Edits to a minibinder against a DUF3293 protein

The target is a DUF3293 domain-containing protein from an Opitutae bacterium.

Target sequence: MNREYFKTIFLIPKIPEFWPVEFAIITANNPMDVKLPDQENDLRNQKLFDKIRDKVFLNIVGSSPDRSHQEHSFALTCSIQEAIQIGEEFEQRAVFYVREGMLKLIECSSSKSQEMGSFEDRLLLG

Starting binder sequence: SEVEKYRRELRAAIEEYAFFKEVNRDFNDGSLSEEQIKKNDKEYKSLIKYYKKKLKEAEKEEEEQ

Structure prediction before any mutation:
């Protein structure tokens, strides 16, 4: 797994007071870590939005620590199995999953997970 | 235990409902219709009421043992 995933911070313009016990953070950007033009990534994220429009979700940005690399993402209520299924559909190597405030990275192809510590510690205004 | 089970389920339902309400009130991210919002609201309230009842039943049963 690319080590840059483990450095990810999450940027949101307004921090909600309440988070569900379980949720995922998923993007359709840059399938299999292949960087695409912004217009193509926007189209891919539009398709993801259309798939999840009946769910409760927020817009959130997955970002490198220096904010030089950012991917528009969705924080959505779902089960871990649904998160993996969505990640696979949109050709993502991994998705982020949060349970009881603890963040982990889940590799979609294997369902293997790695703990990343507190979600709240990586959540910043932006 | 059944008490621990229903505590977890009740907490999850309450937190998901709180998130649902906050998202619809304060964020422009979702696309749920007014009809879907009303339906979801009723479902959350029913689920929370159900888990509150089950938790009270489980607590009484454990106390009697």
């Amino acid at each position: 797994m690319n080590r840059e995933y483990f450095k990810t911070i999450f940027l949101i313009p307004k921090i909600p007071e309440f988070w569900p016990v379980e949720f995922a953070i998923i993007t359709a950007n840059n399938p299999m870590d292949v960087k695409l033009p912004d217009q193509e990534n926007d189209l891919r994220n539009q398709k993801l939005f259309d798939k999840i429009r009946d769910k409760v979700f927020l817009n959130i940005v997955g970002s490198s620590p220096d904010r030089s690399h950012q991917e528009h993402s969705f924080a959505l209520t779902c089960s871990i199995q649904e998160a993996i299924q969505i990640g696979e559909e949109f050709e993502q190597r991994a998705v982020f999953y949060v349970r009881e405030g603890m963040l982990k990275l889940i590799e979609c192809s294997s369902s293997k997970s790695q703990e990343m510590g507190s979600f709240e510690d990586r959540l910043l205004l932006g | 235990s059944e008490v621990e089970k229903y505590r977890r389920e009740l907490r999850a339902a309450i937190e998901e409902y709180a998130f649902f309400k906050e998202v619809n009130r304060d964020f422009n991210d979702g696309s749920l219709s007014e009809e879907q919002i009303k339906k979801n609201d009723k479902e959350y309230k029913s689920l929370i009421k159900y888990y509150k009842k089950k938790l009270k039943e489980a607590e009484k049963e454990e106390e009697e043992q």

The structures here are computed rather than measured, so every effect on binding is a prediction.

Round 1 makes the edits E22A and S31D in the starting binder. Its Glu22 lies against target Pro16, Glu17 and Phe18 and hydrogen-bonds to the backbone of the latter two, while its Ser31 bonds to the backbone of target Arg53. The variant is predicted to bind worse. It has no reliable placement on the target, so the loss of those bonds is only a plausible cause. The starting design remains the current lead.

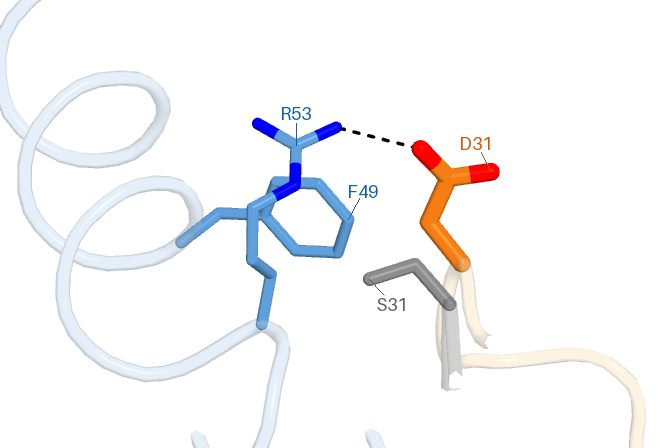
S31D is shown with target Phe49 and Arg53, with the old side chain in gray, the new one in orange and target residues in blue. Here and below, any dashes link polar atoms that lie close in one sampled model; the description keeps to bonds found in a majority of the models.

Round 2 changes adjacent loop residues with S31G and L32K. Binder Ser31 bonds to the target's Arg53 backbone, and Leu32 rests on target Asp54. The modelled interface improves, and this becomes the current lead. Gly31 makes no lasting contact, but Lys32 hydrogen-bonds to the backbone of target Arg53 and Lys55. Elsewhere, binder Arg11 gains a salt bridge to target Glu100, and binder Phe19 leaves target Phe18. Glycine's flexibility may help the loop settle, though neither edit is tested alone.

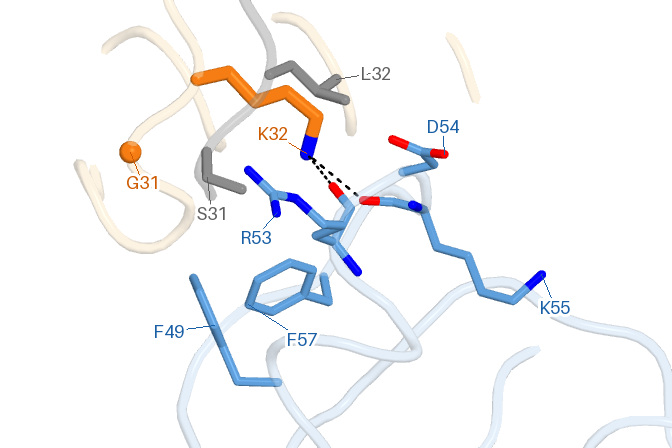
L32K and S31G are shown with target Phe49, Arg53, Asp54, Lys55 and Phe57.

Round 3 combines the reversal K32L with N40K. Lys32 bonds to the target backbone at Arg53 and Lys55, whereas Asn40, in the binder's second helix, has no regular partner. By the model, the result is more likely to bind, and both edits are kept. Leu32 returns to target Asp54, Lys40 hydrogen-bonds to that residue's backbone, and binder Phe19 regains target Phe18. The long lysine may supply a backbone bond from the helix while leaving the loop position free for packing.

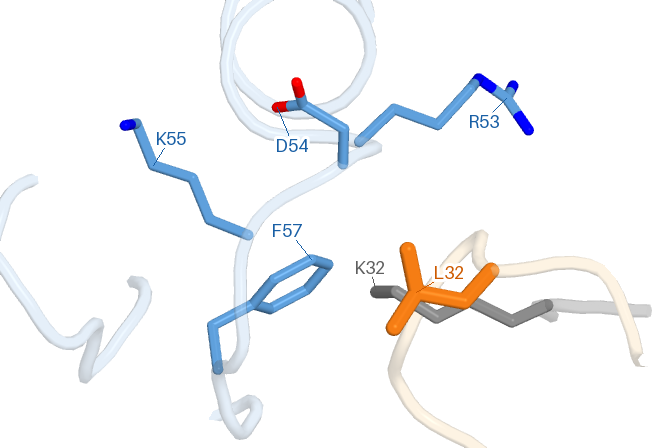
K32L is shown with target Arg53, Asp54, Lys55 and Phe57.

Round 4 tries A18S and L32I. Ala18, in the binder's first helix, touches target Phe18, and Leu32 touches target Asp54. The pair is predicted to weaken binding greatly and is dropped. Both contacts survive, and Ile32 even adds a main-chain hydrogen bond with target Arg53, so the contacts do not explain the result. A hydroxyl beside an aromatic ring, or a beta-branched residue in the loop, could be unfavorable.

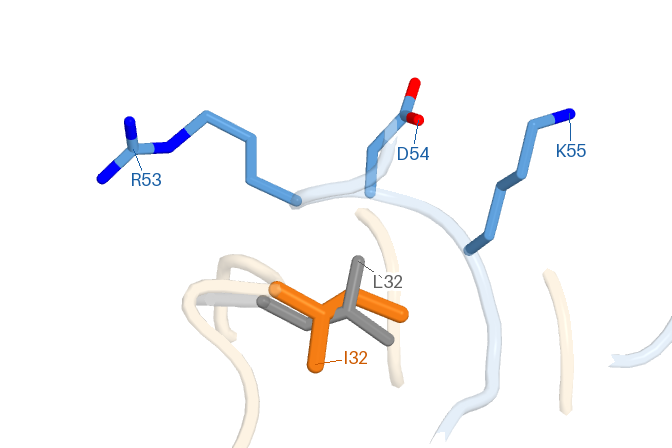
L32I is shown with target Arg53, Asp54 and Lys55.

Round 5 places E15K and F19N in the first helix. Glu15 lies on target Val21, and Phe19 sits among target Phe18, Trp19, Pro20, Val56, Leu58 and Thr77. The variant is far less likely to bind, by the model, and the current lead stands. No dependable bound arrangement emerges. A small polar asparagine probably cannot replace a phenyl ring in this largely hydrophobic patch, although Lys15 may contribute.

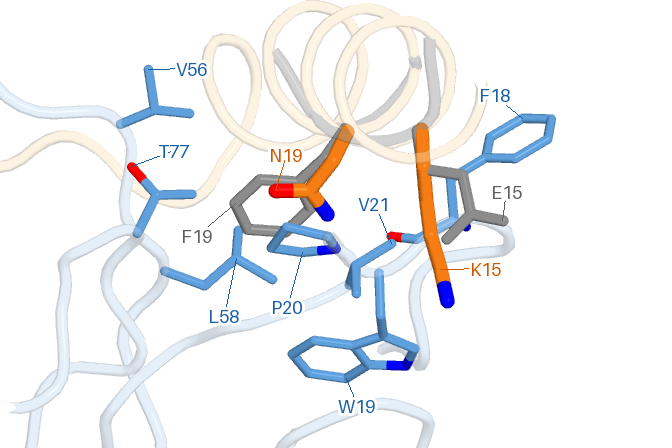
F19N and E15K are overlaid on the earlier design's pose, with target Phe18, Trp19, Pro20, Val21, Val56, Leu58 and Thr77.

Round 6 pairs A18I with F19L, changing the alanine beside target Phe18 and the ring in that same patch. Predicted binding is much worse, and neither edit is kept. Again the binder's position is too uncertain for contacts to be read. Hydrophobicity alone may be insufficient at position 19, where leucine lacks the ring's broad face, or isoleucine may fit poorly next door.

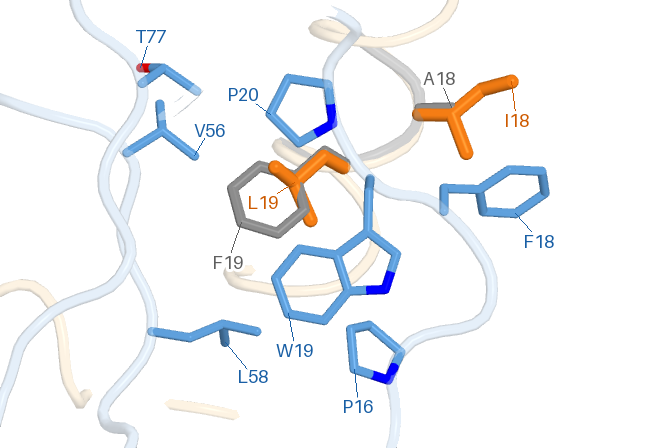
F19L and A18I are overlaid on the earlier design's pose, with target Pro16, Phe18, Trp19, Pro20, Val56, Leu58 and Thr77.

Round 7 brings F27Y and D29H to the binder's loop. Phe27 lies against target Lys14, Pro16 and Leu58. Asp29 touches target Leu58 and Asn59, hydrogen-bonding to the asparagine's backbone and side chain. The modelled interface deteriorates sharply, leaving the current lead in place. Tyr27 trades its packing for a bond to the Lys14 backbone, and His29 rests on target Phe57 and Leu58 without bonding to Asn59. Binder Phe19 and Val23 also lose target Phe18 and Val56, respectively. These losses apparently outweigh a new salt bridge from binder Asp26 to target Lys14.

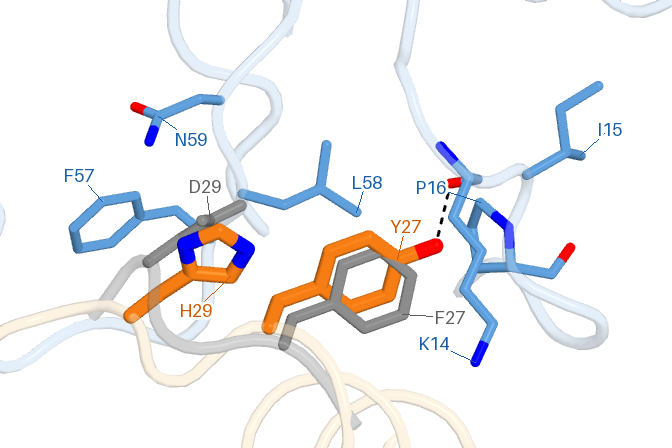
F27Y and D29H are shown with target Lys14, Ile15, Pro16, Phe57, Leu58 and Asn59.

Round 8 tests R8K and E22T. Binder Arg8 sits near the similarly charged target Arg99, while binder Glu22 engages the target loop from Pro16 to Phe18. This variant is predicted to bind far worse and is set aside. Lys8 leaves the like charges close together, and Thr22 touches only Pro16. Threonine seems too short to make the backbone hydrogen bonds that glutamate provides.

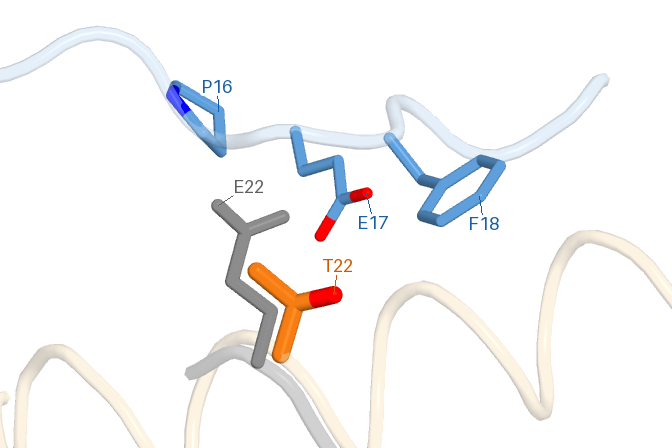
E22T is shown with target Pro16, Glu17 and Phe18.

Round 9 introduces E15Y and A18L in the first helix, where Glu15 meets target Val21 and Ala18 meets target Phe18. Together they are predicted to strengthen binding, and both join the current lead. Tyr15 and Leu18 keep the same partners, and binder Asp26 gains a salt bridge to target Lys14. The larger side chains probably cover these nonpolar target residues more fully, but their separate contributions are unknown.

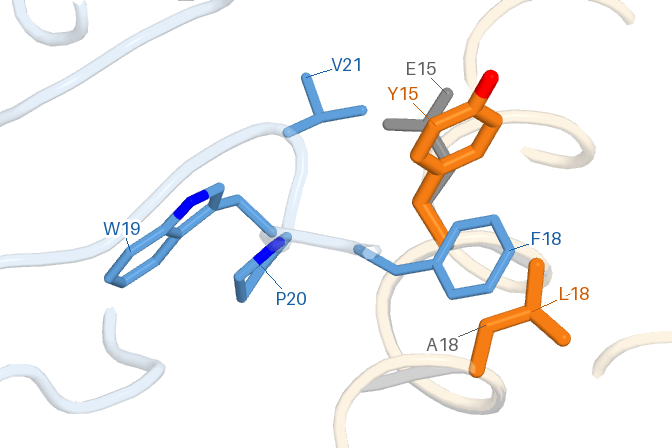
E15Y and A18L are shown with target Phe18, Trp19, Pro20 and Val21.

Round 10 makes E22Q and F27L. Binder Glu22 now touches target Pro16 and Glu17 and bonds to the Glu17 and Phe18 backbone, while Phe27 spans target Lys14, Pro16 and Leu58. The model rates binding much less likely, so the edits are discarded. Gln22 preserves the hydrogen bonds and also touches Phe18, but Leu27 reaches only Lys14. Lost aromatic packing is a likely cause, perhaps compounded by the loss of glutamate's charge.

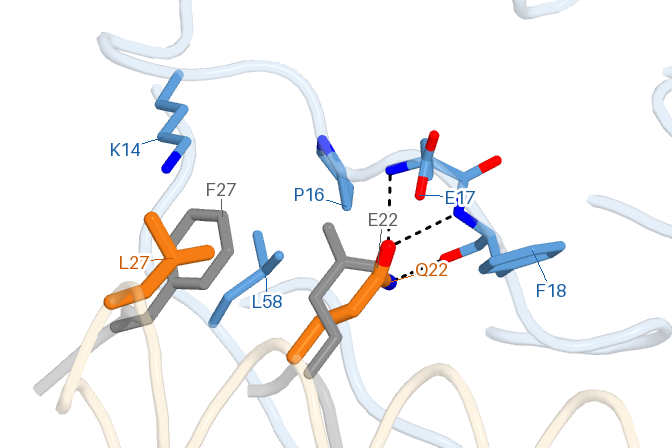
E22Q and F27L are shown with target Lys14, Pro16, Glu17, Phe18 and Leu58.

Round 11 adds aromatic rings through L18W and E22Y. Binder Leu18 lies on target Phe18, and binder Glu22 bonds to the backbone of the same target loop. A large weakening of binding is predicted, and the current lead is unchanged. The model finds no convincing way to seat this variant. The bulky rings may crowd the loop, and tyrosine cannot reproduce a carboxylate's hydrogen bonding.

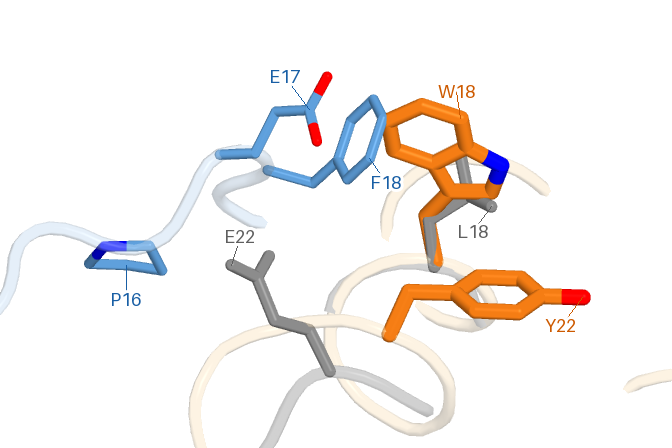
L18W and E22Y are overlaid on the earlier design's pose, with target Pro16, Glu17 and Phe18.

Round 12 combines E22Q with D29E. Binder Glu22 bonds to the target backbone at Glu17 and Phe18, and Asp29 bonds to target Asn59 while touching it and Leu58. The modelled interface deteriorates, and the pair is not retained. Both new residues keep their hydrogen bonds, but Glu29 loses Leu58. The longer acid may fit less snugly, and neutral glutamine may be a poorer acceptor. Since this decline is smaller than in round 10, F27L probably contributes to that earlier result.

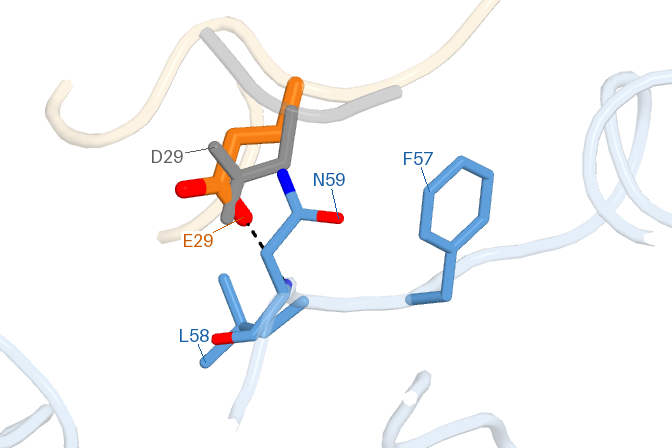
D29E is shown with target Phe57, Leu58 and Asn59.

Round 13 tries L18K with F27L. Binder Leu18 covers target Phe18, and Phe27 contacts target Lys14, Pro16 and Leu58. The design is predicted to bind much worse and goes no further. Lys18 still meets Phe18, but Leu27 misses Leu58, and the salt bridge from binder Asp26 disappears. Both Leu27 variants lose Leu58, which suggests that leucine cannot span this site, though the added charge may also matter.

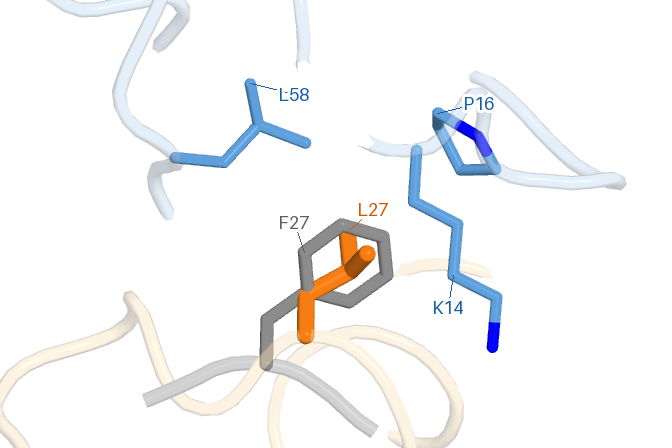
F27L is shown with target Lys14, Pro16 and Leu58.

Round 14 applies A12K and L18I to the first helix, where Ala12 touches target Val21 and Leu18 touches target Phe18. By the model, binding becomes less likely, and the current lead stays. Both contacts persist, Lys12 forms a salt bridge with the target's own Glu22, and binder Phe19 gains target Pro16. However, binder Asp26 loses its bridge to target Lys14. That loss, or isoleucine's poorer fit in a helix, may offset the gains.

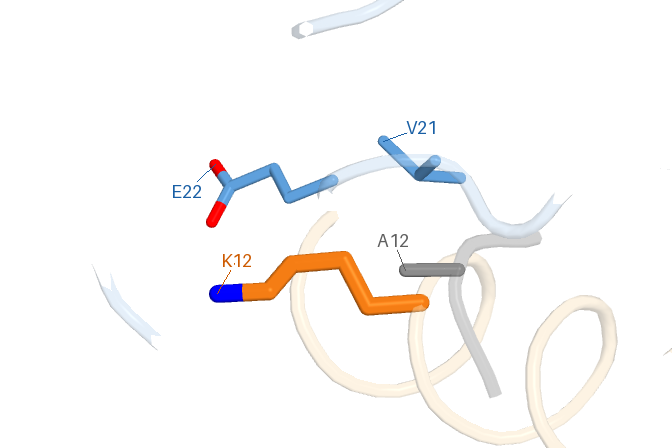
A12K is shown with target Val21 and Glu22.

Round 15 makes E16R and F20A in the same helix. Glu16 rests on target Thr77, and Phe20 on target Val56. These edits are predicted to weaken binding greatly and are left behind. The new residues keep the same partners, so the contact pattern offers no explanation. Alanine presumably buries less of Val56 than a ring does, and the charge reversal may carry its own cost.

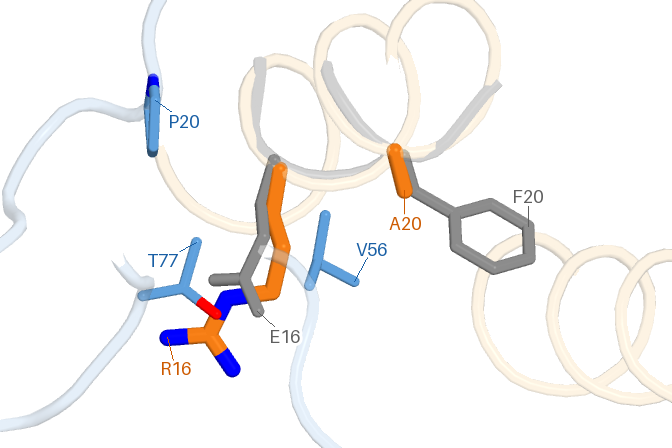
E16R and F20A are shown with target Pro20, Val56 and Thr77.

Round 16 pairs F19H with V23A. Binder Phe19 contacts target Trp19, Pro20, Val56, Leu58 and Thr77, and Val23, a helical turn away, shares Val56 and Leu58. The modelled interface deteriorates severely, and the current lead holds. The variant cannot be placed with confidence. A more polar ring and a shortened neighbor probably remove too much hydrophobic surface from the center of the interface.

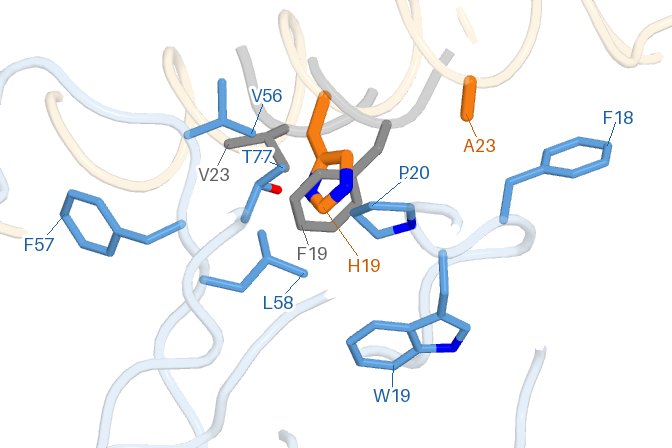
F19H and V23A are overlaid on the earlier design's pose, with target Phe18, Trp19, Pro20, Val56, Phe57, Leu58 and Thr77.

Round 17 tests F27Y and G31F in the loop. Phe27 lies on target Lys14, Pro16 and Leu58, while Gly31 only grazes target Phe49, Arg53 and Phe57. The variant is far less likely to bind, by the model, and is not adopted. Tyr27 keeps its packing this time and bonds to the Lys14 backbone, and Phe31 reaches Phe49, but binder Asp29 loses Leu58. These contacts hardly account for so large a decline. Burying a hydroxyl or replacing a flexible glycine could strain the loop.

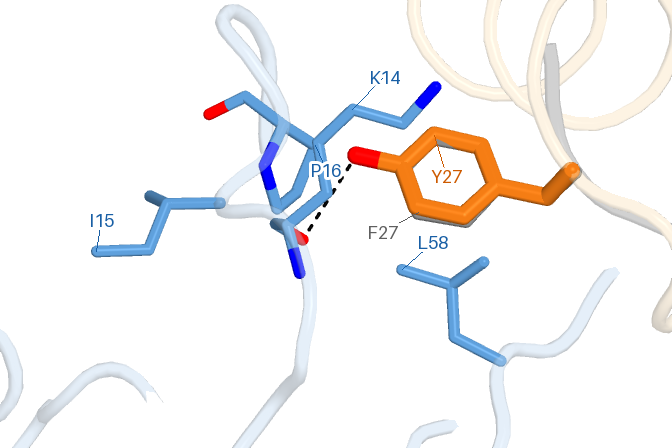
F27Y is shown with target Lys14, Ile15, Pro16 and Leu58.

Round 18 combines L18I and E22D. Binder Leu18 touches target Phe18, while binder Glu22 touches target Pro16 and Glu17 and bonds to the Glu17 and Phe18 backbone. Much worse binding is predicted, and the edits are dropped. Ile18 keeps its partner and binder Phe19 gains Pro16, but Asp22 retains only its bond to Glu17. L18I accompanies a smaller decline in round 14, so aspartate's shorter reach is the likelier main cause.

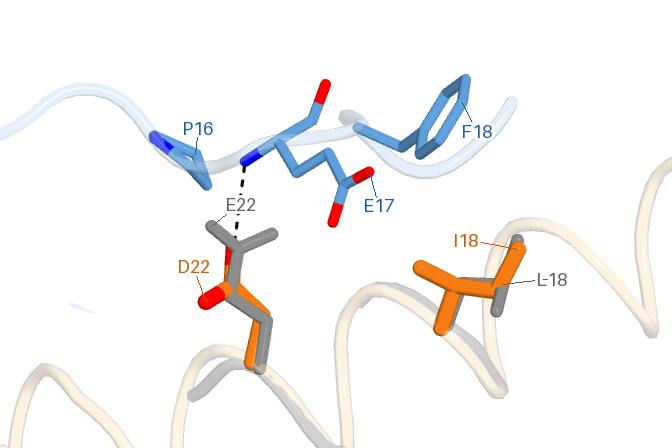
E22D and L18I are shown with target Pro16, Glu17 and Phe18.

The best design overall comes from round 9 and differs from the start by E15Y, A18L, S31G and N40K. It is predicted to bind far better than the starting binder, and its interface is modelled with confidence.

Final binder sequence: SEVEKYRRELRAAIYEYLFFKEVNRDFNDGGLSEEQIKKKDKEYKSLIKYYKKKLKEAEKEEEEQ

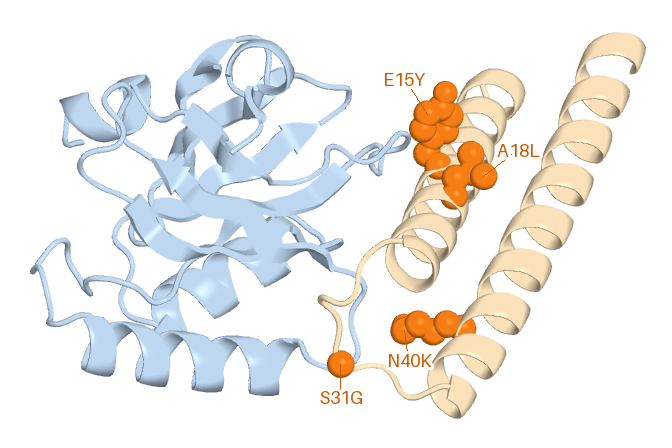
The final complex is shown with the target in pale blue, the binder in pale orange and the side chains that differ from the start as orange spheres.

The predictions favor a hydrophobic face on the binder's first helix, centered on Phe19 among target Trp19, Pro20, Val56, Leu58 and Thr77, with binder Phe20 and Val23 alongside. Tyr15 and Leu18, favored as a pair, extend that face over target Val21 and Phe18. In the binder's loop, Phe27 supplies a ring that spans target Lys14, Pro16 and Leu58.

Around this core, the model prefers polar side chains of suitable length: binder Glu22 for the target backbone at Glu17 and Phe18, Asp29 for target Asn59, Lys40 for the target's Asp54 backbone, and Asp26 for target Lys14. The preferred loop also has a flexible Gly31, with Leu32 against target Asp54.

Because the edits come in pairs, the cautions about single positions are inferences. The predictions argue against smaller or more polar residues at binder positions 19, 20 and 23, leucine or tyrosine at 27, and changes to the length or charge of the acids at 22 and 29. At position 18, they suggest avoiding polar, beta-branched or very bulky side chains. An added hydrogen bond or salt bridge is not enough by itself, and the favored designs keep both the aromatic core and the acidic side chains that bond to the target's backbone.